Student: The target is C-type isolectin Sp-CL4-like, from Nerophis lumbriciformis. Its site consists mostly of loops, mixing aromatic, polar and charged side chains.

The target sequence is: MPSAVTTILLMGALMVAPAYSWTHEEVAAFCANIELHSCDAGEYRLNGDSCVKFLPSQMTFQEAQEGCQLVDGAVVELASLDEHKKLVCIAFAAVPFRFHYWMGAKRGPDAFEWIRRGKPLKTIPWREGQPDNFNGNEDCVWINSGSWGPVNDGPCSEFSSVACQIPKS

The starting nanobody is: EVQLVESGGGLVQPGGSLRLSCAASGYTVSDYPNGWYRQAPGKGREFVAAIFSDGDTFYADSVKGRFTISRDNSKNTVYLQMNSLRAEDTAVYYCAAFIDDKHSRTYWGQGTQVTVSS

This is the structural model for those sequences.
Amino acid sequence: MPSAVTTILLMGALMVAPAYSWTHEEVAAFCANIELHSCDAGEYRLNGDSCVKFLPSQMTFQEAQEGCQLVDGAVVELASLDEHKKLVCIAFAAVPFRFHYWMGAKRGPDAFEWIRRGKPLKTIPWREGQPDNFNGNEDCVWINSGSWGPVNDGPCSEFSSVACQIPKS
Amino acid sequence: EVQLVESGGGLVQPGGSLRLSCAASGYTVSDYPNGWYRQAPGKGREFVAAIFSDGDTFYADSVKGRFTISRDNSKNTVYLQMNSLRAEDTAVYYCAAFIDDKHSRTYWGQGTQVTVSS
Repeated sequence: MPSAVTTILLMGALMVAPAYSWTHEEVAAFCANIELHSCDAGEYRLNGDSCVKFLPSQMTFQEAQEGCQLVDGAVVELASLDEHKKLVCIAFAAVPFRFHYWMGAKRGPDAFEWIRRGKPLKTIPWREGQPDNFNGNEDCVWINSGSWGPVNDGPCSEFSSVACQIPKS
Repeated sequence: EVQLVESGGGLVQPGGSLRLSCAASGYTVSDYPNGWYRQAPGKGREFVAAIFSDGDTFYADSVKGRFTISRDNSKNTVYLQMNSLRAEDTAVYYCAAFIDDKHSRTYWGQGTQVTVSS
């Protein structure tokens, strides 16, 4: 019988674990309890001020910025863990297989920063061992589709999907 | 090092068939999701089909019922069987691997051209 400490650590580890690094089944189970609300066609409510739309192409970060501008939005920025969890479930509903999505953040002098908000990227969990600046050229950030939630740094020239955040009332 | 090499592209008449192959090295194809994407001139690189490690498959609406993704684990190879080809299927087709390792990156092949003459 595991000790009480062991039991608490296992439950705590599930709460803290690269939780953000879920299996497909774990994400499906979590998202079954999250109510998603549509906005305009192809868009989901992220918060009181915005909706999210996934663009159908794989793009570099620059192409993602341009593509989001064409739909009157910008690459998504997340203000809280709650928004992060909601975005995971929107992605799971809208794009039912695993690949990466650009975040609206870039490497700053001291930390990665949200481009529009100008604040450090600290409300969203990094994947274990990240950011690692692999090959010295990873100045952009994406949600890691294989882990369903934590972020990773990556080359801005890589191809990835994108969630566009569109202002709404 | 992860490498993906596509083959099997070519010129085909409308209604024809092609089978694309993606030979993978540096990982085991059954351990991670693999997919096919395509890029026509003047367009973005769009999703075509994916196969997950558990064998589940997904398709873009434009190819459902015509294209089939599969894999052969003994050859470490992913396939795209393309039937009932149309002019709008003309594109460069790319194999992709979505590898959830330390770097959590998408890996791409160099692409293979498919041309459906109308």

How should I read the results?

Tutor: Every structure and outcome here is computed, and none is measured. Numbering is sequential along each chain, without an antibody scheme. Each mutant is compared with the parent sequence, the best design so far.

Student: What do S104Y and R105T do in CDR3?

Tutor: Predicted binding is weaker. Binder Ser104 hydrogen-bonds to target His100, Arg127 and Asn144, while binder Arg105 only grazes the surface. The mutant cannot be placed reliably, so its contacts are unknown. Tyrosine may be too bulky for the serine's polar niche.

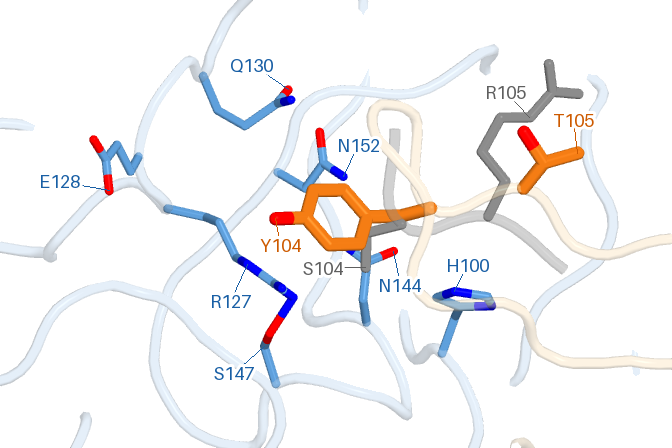
S104Y and R105T are shown near target His100, Arg127 and Asn144, with old side chains gray, new ones orange and target residues blue. Throughout, dashed lines are the polar contacts of just the one model drawn; the description keeps to bonds found in a majority of the models.

Student: And F98D with T106R, also in CDR3?

Tutor: This is expected to be a much stronger binder, and it becomes the parent sequence. Binder Phe98 rests against target Phe99, whereas Asp98 meets target His100 and hydrogen-bonds to Ser145. Binder Thr106 hardly reaches the target, but the longer Arg106 lies against target His100 and hydrogen-bonds to Gln58 and the Phe159 backbone. The new polar contacts seem to outweigh bonds lost to target Asn144, though neither substitution is isolated.

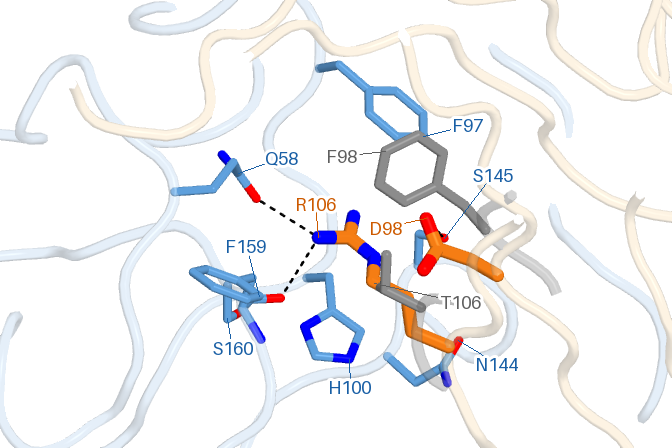
F98D and T106R are shown with target Gln58, His100, Ser145 and Phe159.

Student: What about D98A with D100T?

Tutor: Predicted binding is much weaker, with no dependable pose. Alanine cannot replace binder Asp98's hydrogen bond to target Ser145, and threonine cannot make binder Asp100's salt bridge to target Arg127. This pair does not tell us which loss matters.

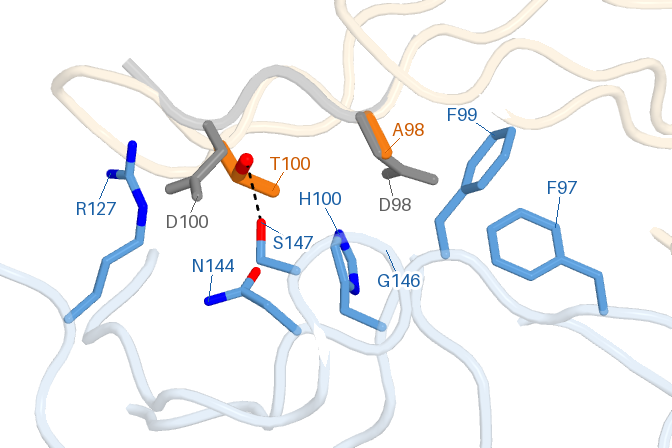
D98A and D100T appear with target His100, Arg127 and Ser147.

Student: How does Y32S in CDR1 fare with D98N?

Tutor: It is far less likely to bind, by the model, and its placement is uncertain. In the parent sequence, Tyr32 touches target Ser21. Asparagine keeps roughly the shape of binder Asp98 without its charge, so charge may matter, but losing the tyrosine ring could also contribute.

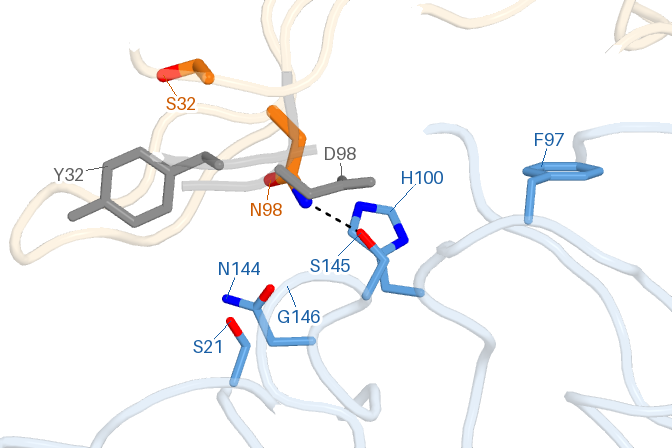
Y32S and D98N are drawn with target Ser21, His100 and Ser145.

Student: What happens with F58G in CDR2 and D98H?

Tutor: They make a poorer predicted binder. Binder Phe58 covers target His24 and Pro96, while glycine just brushes the proline. Binder His98 leans on target Phe97 and Phe99 and gives up the Ser145 bond. Aromatic contact there may be a poor exchange for that bond, although the two substitutions cannot be separated here.

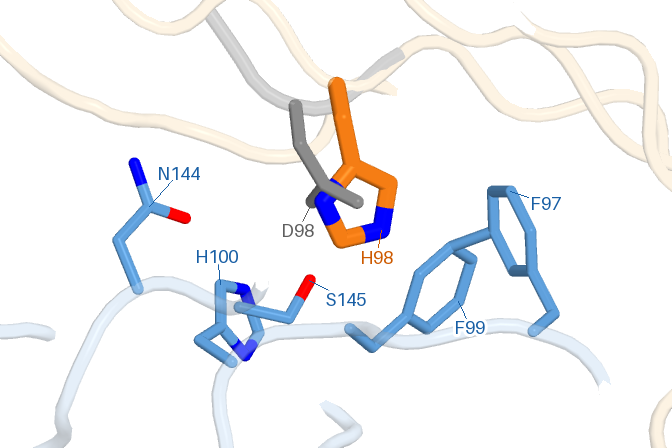
D98H is shown among target Phe97, Phe99 and Ser145.

Student: And H103R with R106F in CDR3?

Tutor: Predicted binding weakens. Binder His103 hydrogen-bonds to target Asp132 and sits against Phe134. Arginine keeps only the Phe134 contact, despite its complementary charge. Binder Phe106 lies against target Phe99 and His100, but its ring cannot hydrogen-bond to Gln58 or Phe159. Either polar loss could be responsible.

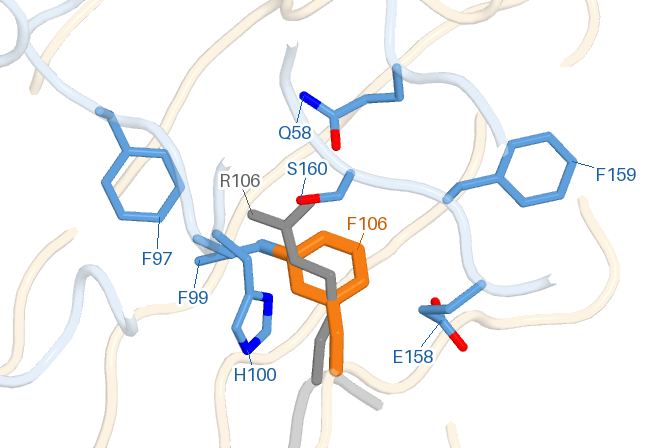
R106F appears with target Gln58, Phe99, His100 and Phe159.

Student: What comes of S53W and D56F in CDR2?

Tutor: The mutant is a better predicted binder, and both substitutions carry forward. Binder Ser53 scarcely meets target Trp22 and Thr23, whereas the large tryptophan reaches Tyr20 and Gly146. Binder Phe56 packs against target His24, replacing Asp56's hydrogen bond, and binder Asp54 now bonds to that histidine. The pair plausibly buries more surface while keeping the histidine's polar needs met.

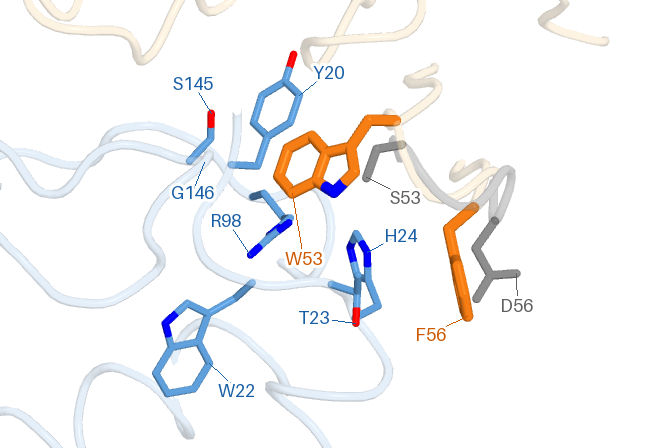
S53W and D56F are shown with target Tyr20, Trp22, His24 and Gly146.

Student: How about D101S with R106S?

Tutor: Predicted binding is about the same, so the parent sequence stays. Binder Asp101 only skims target Arg127, while Ser101 makes a backbone hydrogen bond to it. Binder Ser106 loses the bonds to target Gln58 and Phe159, but bonds to His100 and still touches Glu158. Either the gains offset the losses or the arginine's bonds are dispensable.

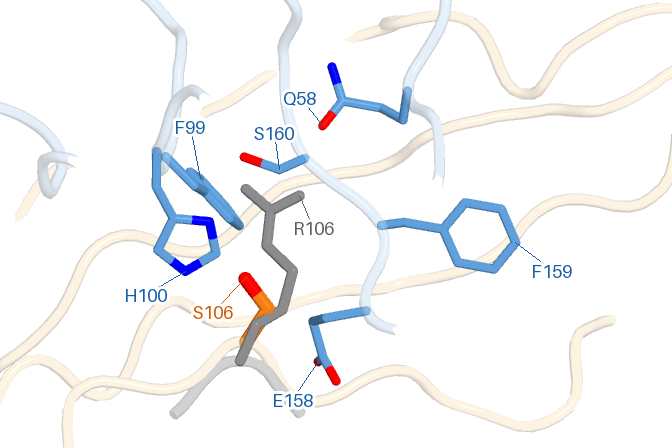
R106S is drawn with target Gln58, His100, Glu158 and Phe159.

Student: What do D31E in CDR1 and H103T do?

Tutor: A much weaker binder is expected. Binder position 31 has no lasting contact with either side chain. Binder Thr103 loses both target Asp132 and Phe134, the nanobody shifts, and its framework Arg45 leaves target Phe159. Losing the histidine is the likelier cause, though that is an inference.

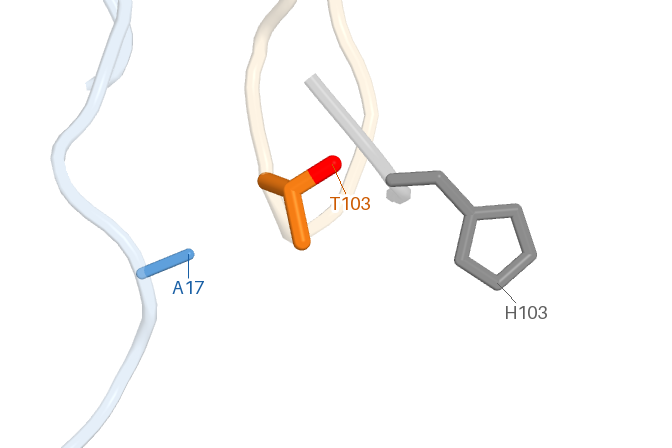
H103T is shown with target Ala17, with the old binder laid onto the new pose.

Student: And Y32V with D98T?

Tutor: Predicted binding is far weaker. Binder Tyr32 has no persistent contact in this parent sequence, and neither does valine. Binder Thr98 merely grazes target Phe99, His100 and Asn144, without the Ser145 bond. That again suggests a role for the aspartate, and a new bond from binder Ser104 to target Arg127 does not rescue the mutant.

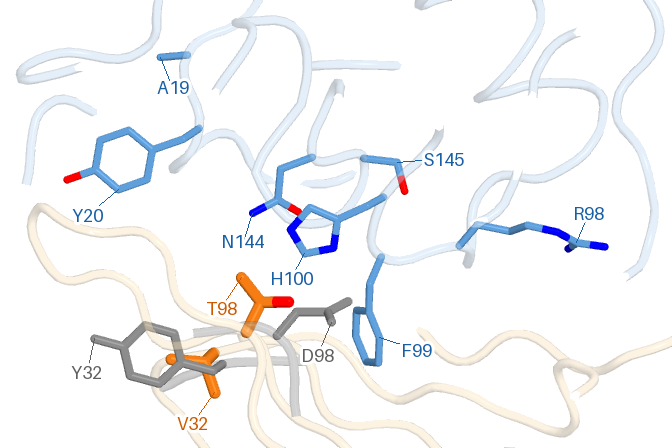
Y32V and D98T appear with target Tyr20, Phe99, His100 and Ser145.

Student: What about F56T with H103W?

Tutor: By the model, this mutant is much less likely to bind. No trustworthy pose emerges. Threonine removes the ring lying against target His24, and tryptophan may be too large to reproduce histidine's fit with target Asp132 and Phe134.

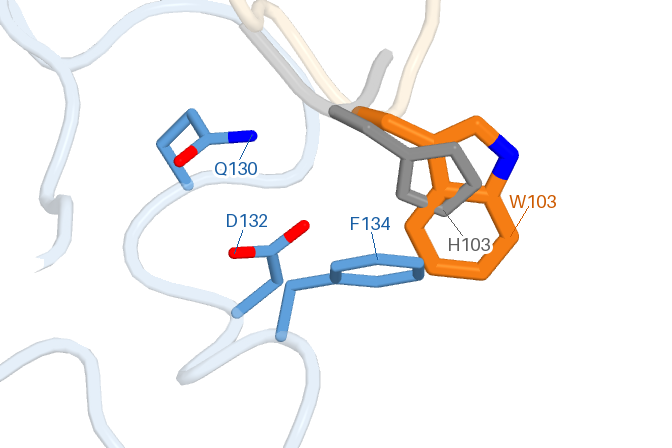
H103W is shown beside target Gln130, Asp132 and Phe134.

Student: How do P33Y in CDR1 and H103I fare?

Tutor: They give a far poorer predicted binder, with no settled placement. Binder Pro33 lightly touches target Ser145, and tyrosine might crowd that spot. Isoleucine's side chain cannot hydrogen-bond to target Asp132.

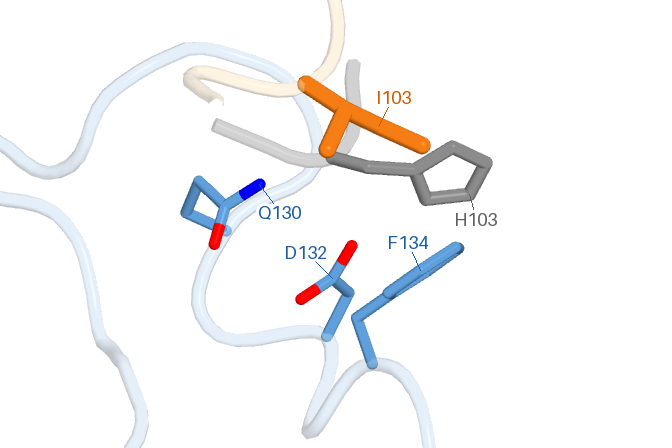
H103I is drawn with target Gln130, Asp132 and Phe134.

Student: And R105S with R106K?

Tutor: Predicted binding is essentially unchanged, and neither is kept. Binder Lys106 preserves arginine's charge and its bonds to target Gln58 and the Phe159 backbone, adding contact with Phe99. Binder Ser105 loses most of Arg105's contact with target Phe134, apparently at little cost.

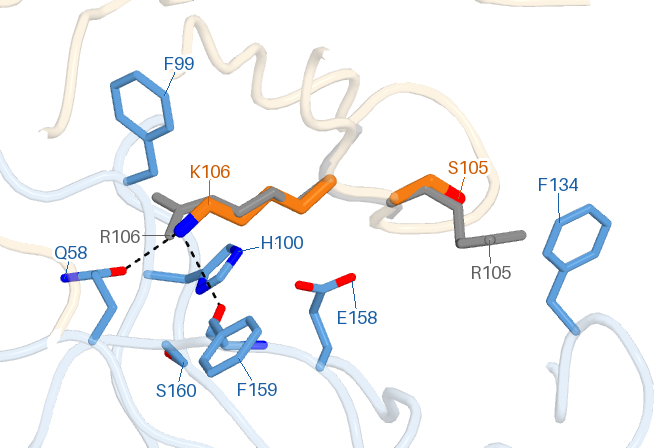
R105S and R106K appear with target Gln58, Phe99, Phe134 and Phe159.

Student: What happens with F58G and D100I?

Tutor: Predicted binding is stronger, making this the parent sequence. Binder Ile100 gives up aspartate's salt bridge to target Arg127 and hydrogen bond to Asn144. It keeps the backbone bond to Arg127 and fits against target Asn144, Gly146 and Ser147, so packing may serve better than charge here. Binder Gly58 sheds most of the phenylalanine's contacts, while framework Phe47 gains contact with target Arg98. F58G also occurs in the poorer mutant with D98H, so its own effect remains unclear.

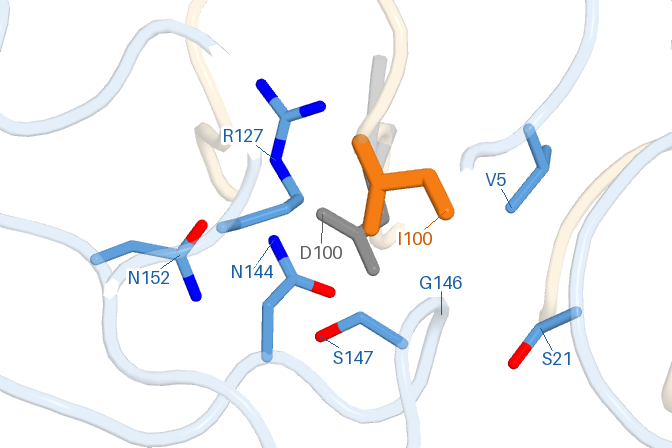
D100I is shown with target Arg127, Asn144, Gly146 and Ser147.

Student: What about D54S with S104T?

Tutor: This is expected to be a much weaker binder, and it cannot be positioned with confidence. Binder Asp54 touches target Thr23 and hydrogen-bonds to the backbone and side chain of His24, which serine may not manage. Binder Ser104 now bonds to target Asn152 and, through its backbone, Trp142. Even threonine's extra methyl group might crowd that position.

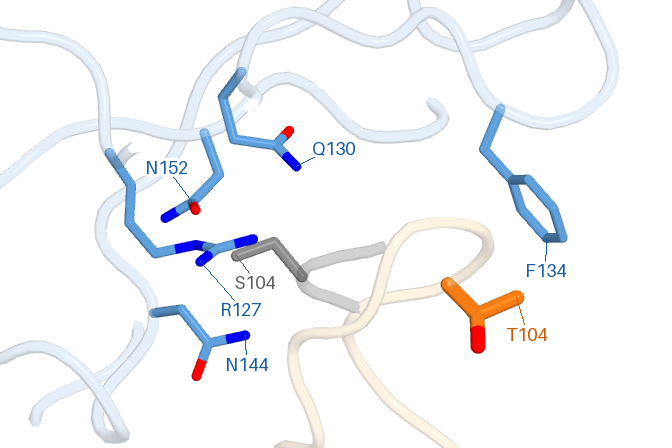
S104T appears with target Arg127, Asn144 and Asn152, with the mutant laid onto the earlier design's pose.

Student: And F56D with D98F?

Tutor: Predicted binding is far weaker, and no reliable pose results. Both restore starting residues, removing the ring against target His24 and the carboxylate bonded to target Ser145. This agrees with the earlier gains without dividing the credit.

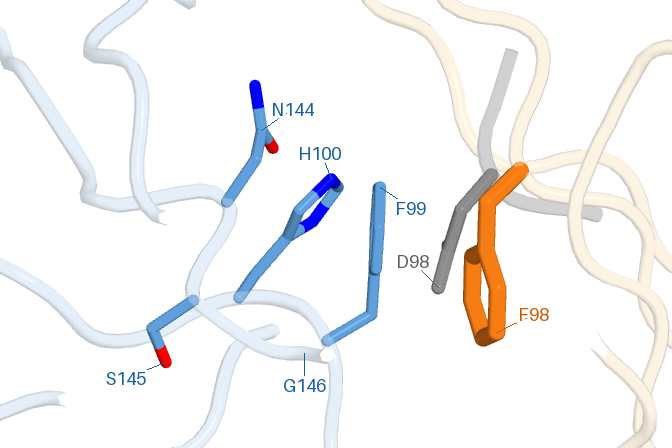
D98F is drawn with target Phe99, His100 and Ser145.

Student: Which design is best overall?

Tutor: The one carrying S53W, D56F, F58G, F98D, D100I and T106R. It is a far better predicted binder than the start, with a confidently modelled interface.

Its sequence is: EVQLVESGGGLVQPGGSLRLSCAASGYTVSDYPNGWYRQAPGKGREFVAAIFWDGFTGYADSVKGRFTISRDNSKNTVYLQMNSLRAEDTAVYYCAADIIDKHSRRYWGQGTQVTVSS

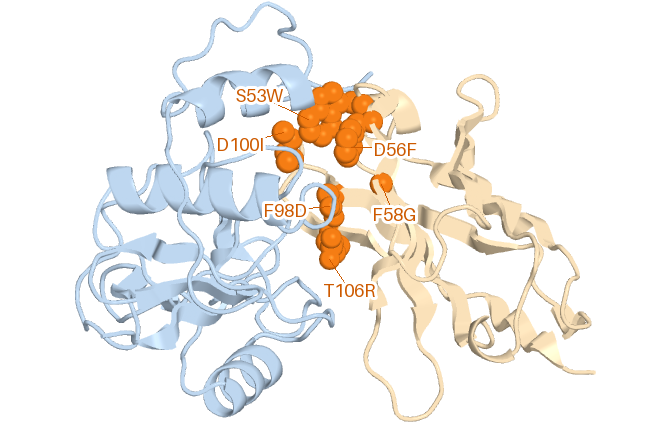
The whole final complex shows the target in pale blue and the binder in pale orange, with side chains that differ from the start as orange spheres.

Student: What does this target want from a binder?

Tutor: In CDR3, the predictions favor Asp98 bonding to target Ser145, and His103 engaging target Asp132 and Phe134. Every mutant replacing either fares worse, though always alongside another substitution. They also favor hydrophobic Ile100 against the target loop around Gly146, and small, polar Ser104 beside target Asn152. Binder position 106 is more tolerant: arginine or lysine reaches target Gln58 and Phe159, and serine holds level when paired with D101S.

In CDR2, they favor aromatic Trp53 and Phe56, with Asp54 hydrogen-bonding to target His24. The binder's framework contributes too, with Tyr37 and Arg45 at target Gln58, Phe47 at target Phe97, and Trp108 at target Glu158, though none is varied.

The predictions argue against replacing binder Asp98 or His103 and, less firmly, against enlarging Ser104, shortening Asp54 or removing the Phe56 ring.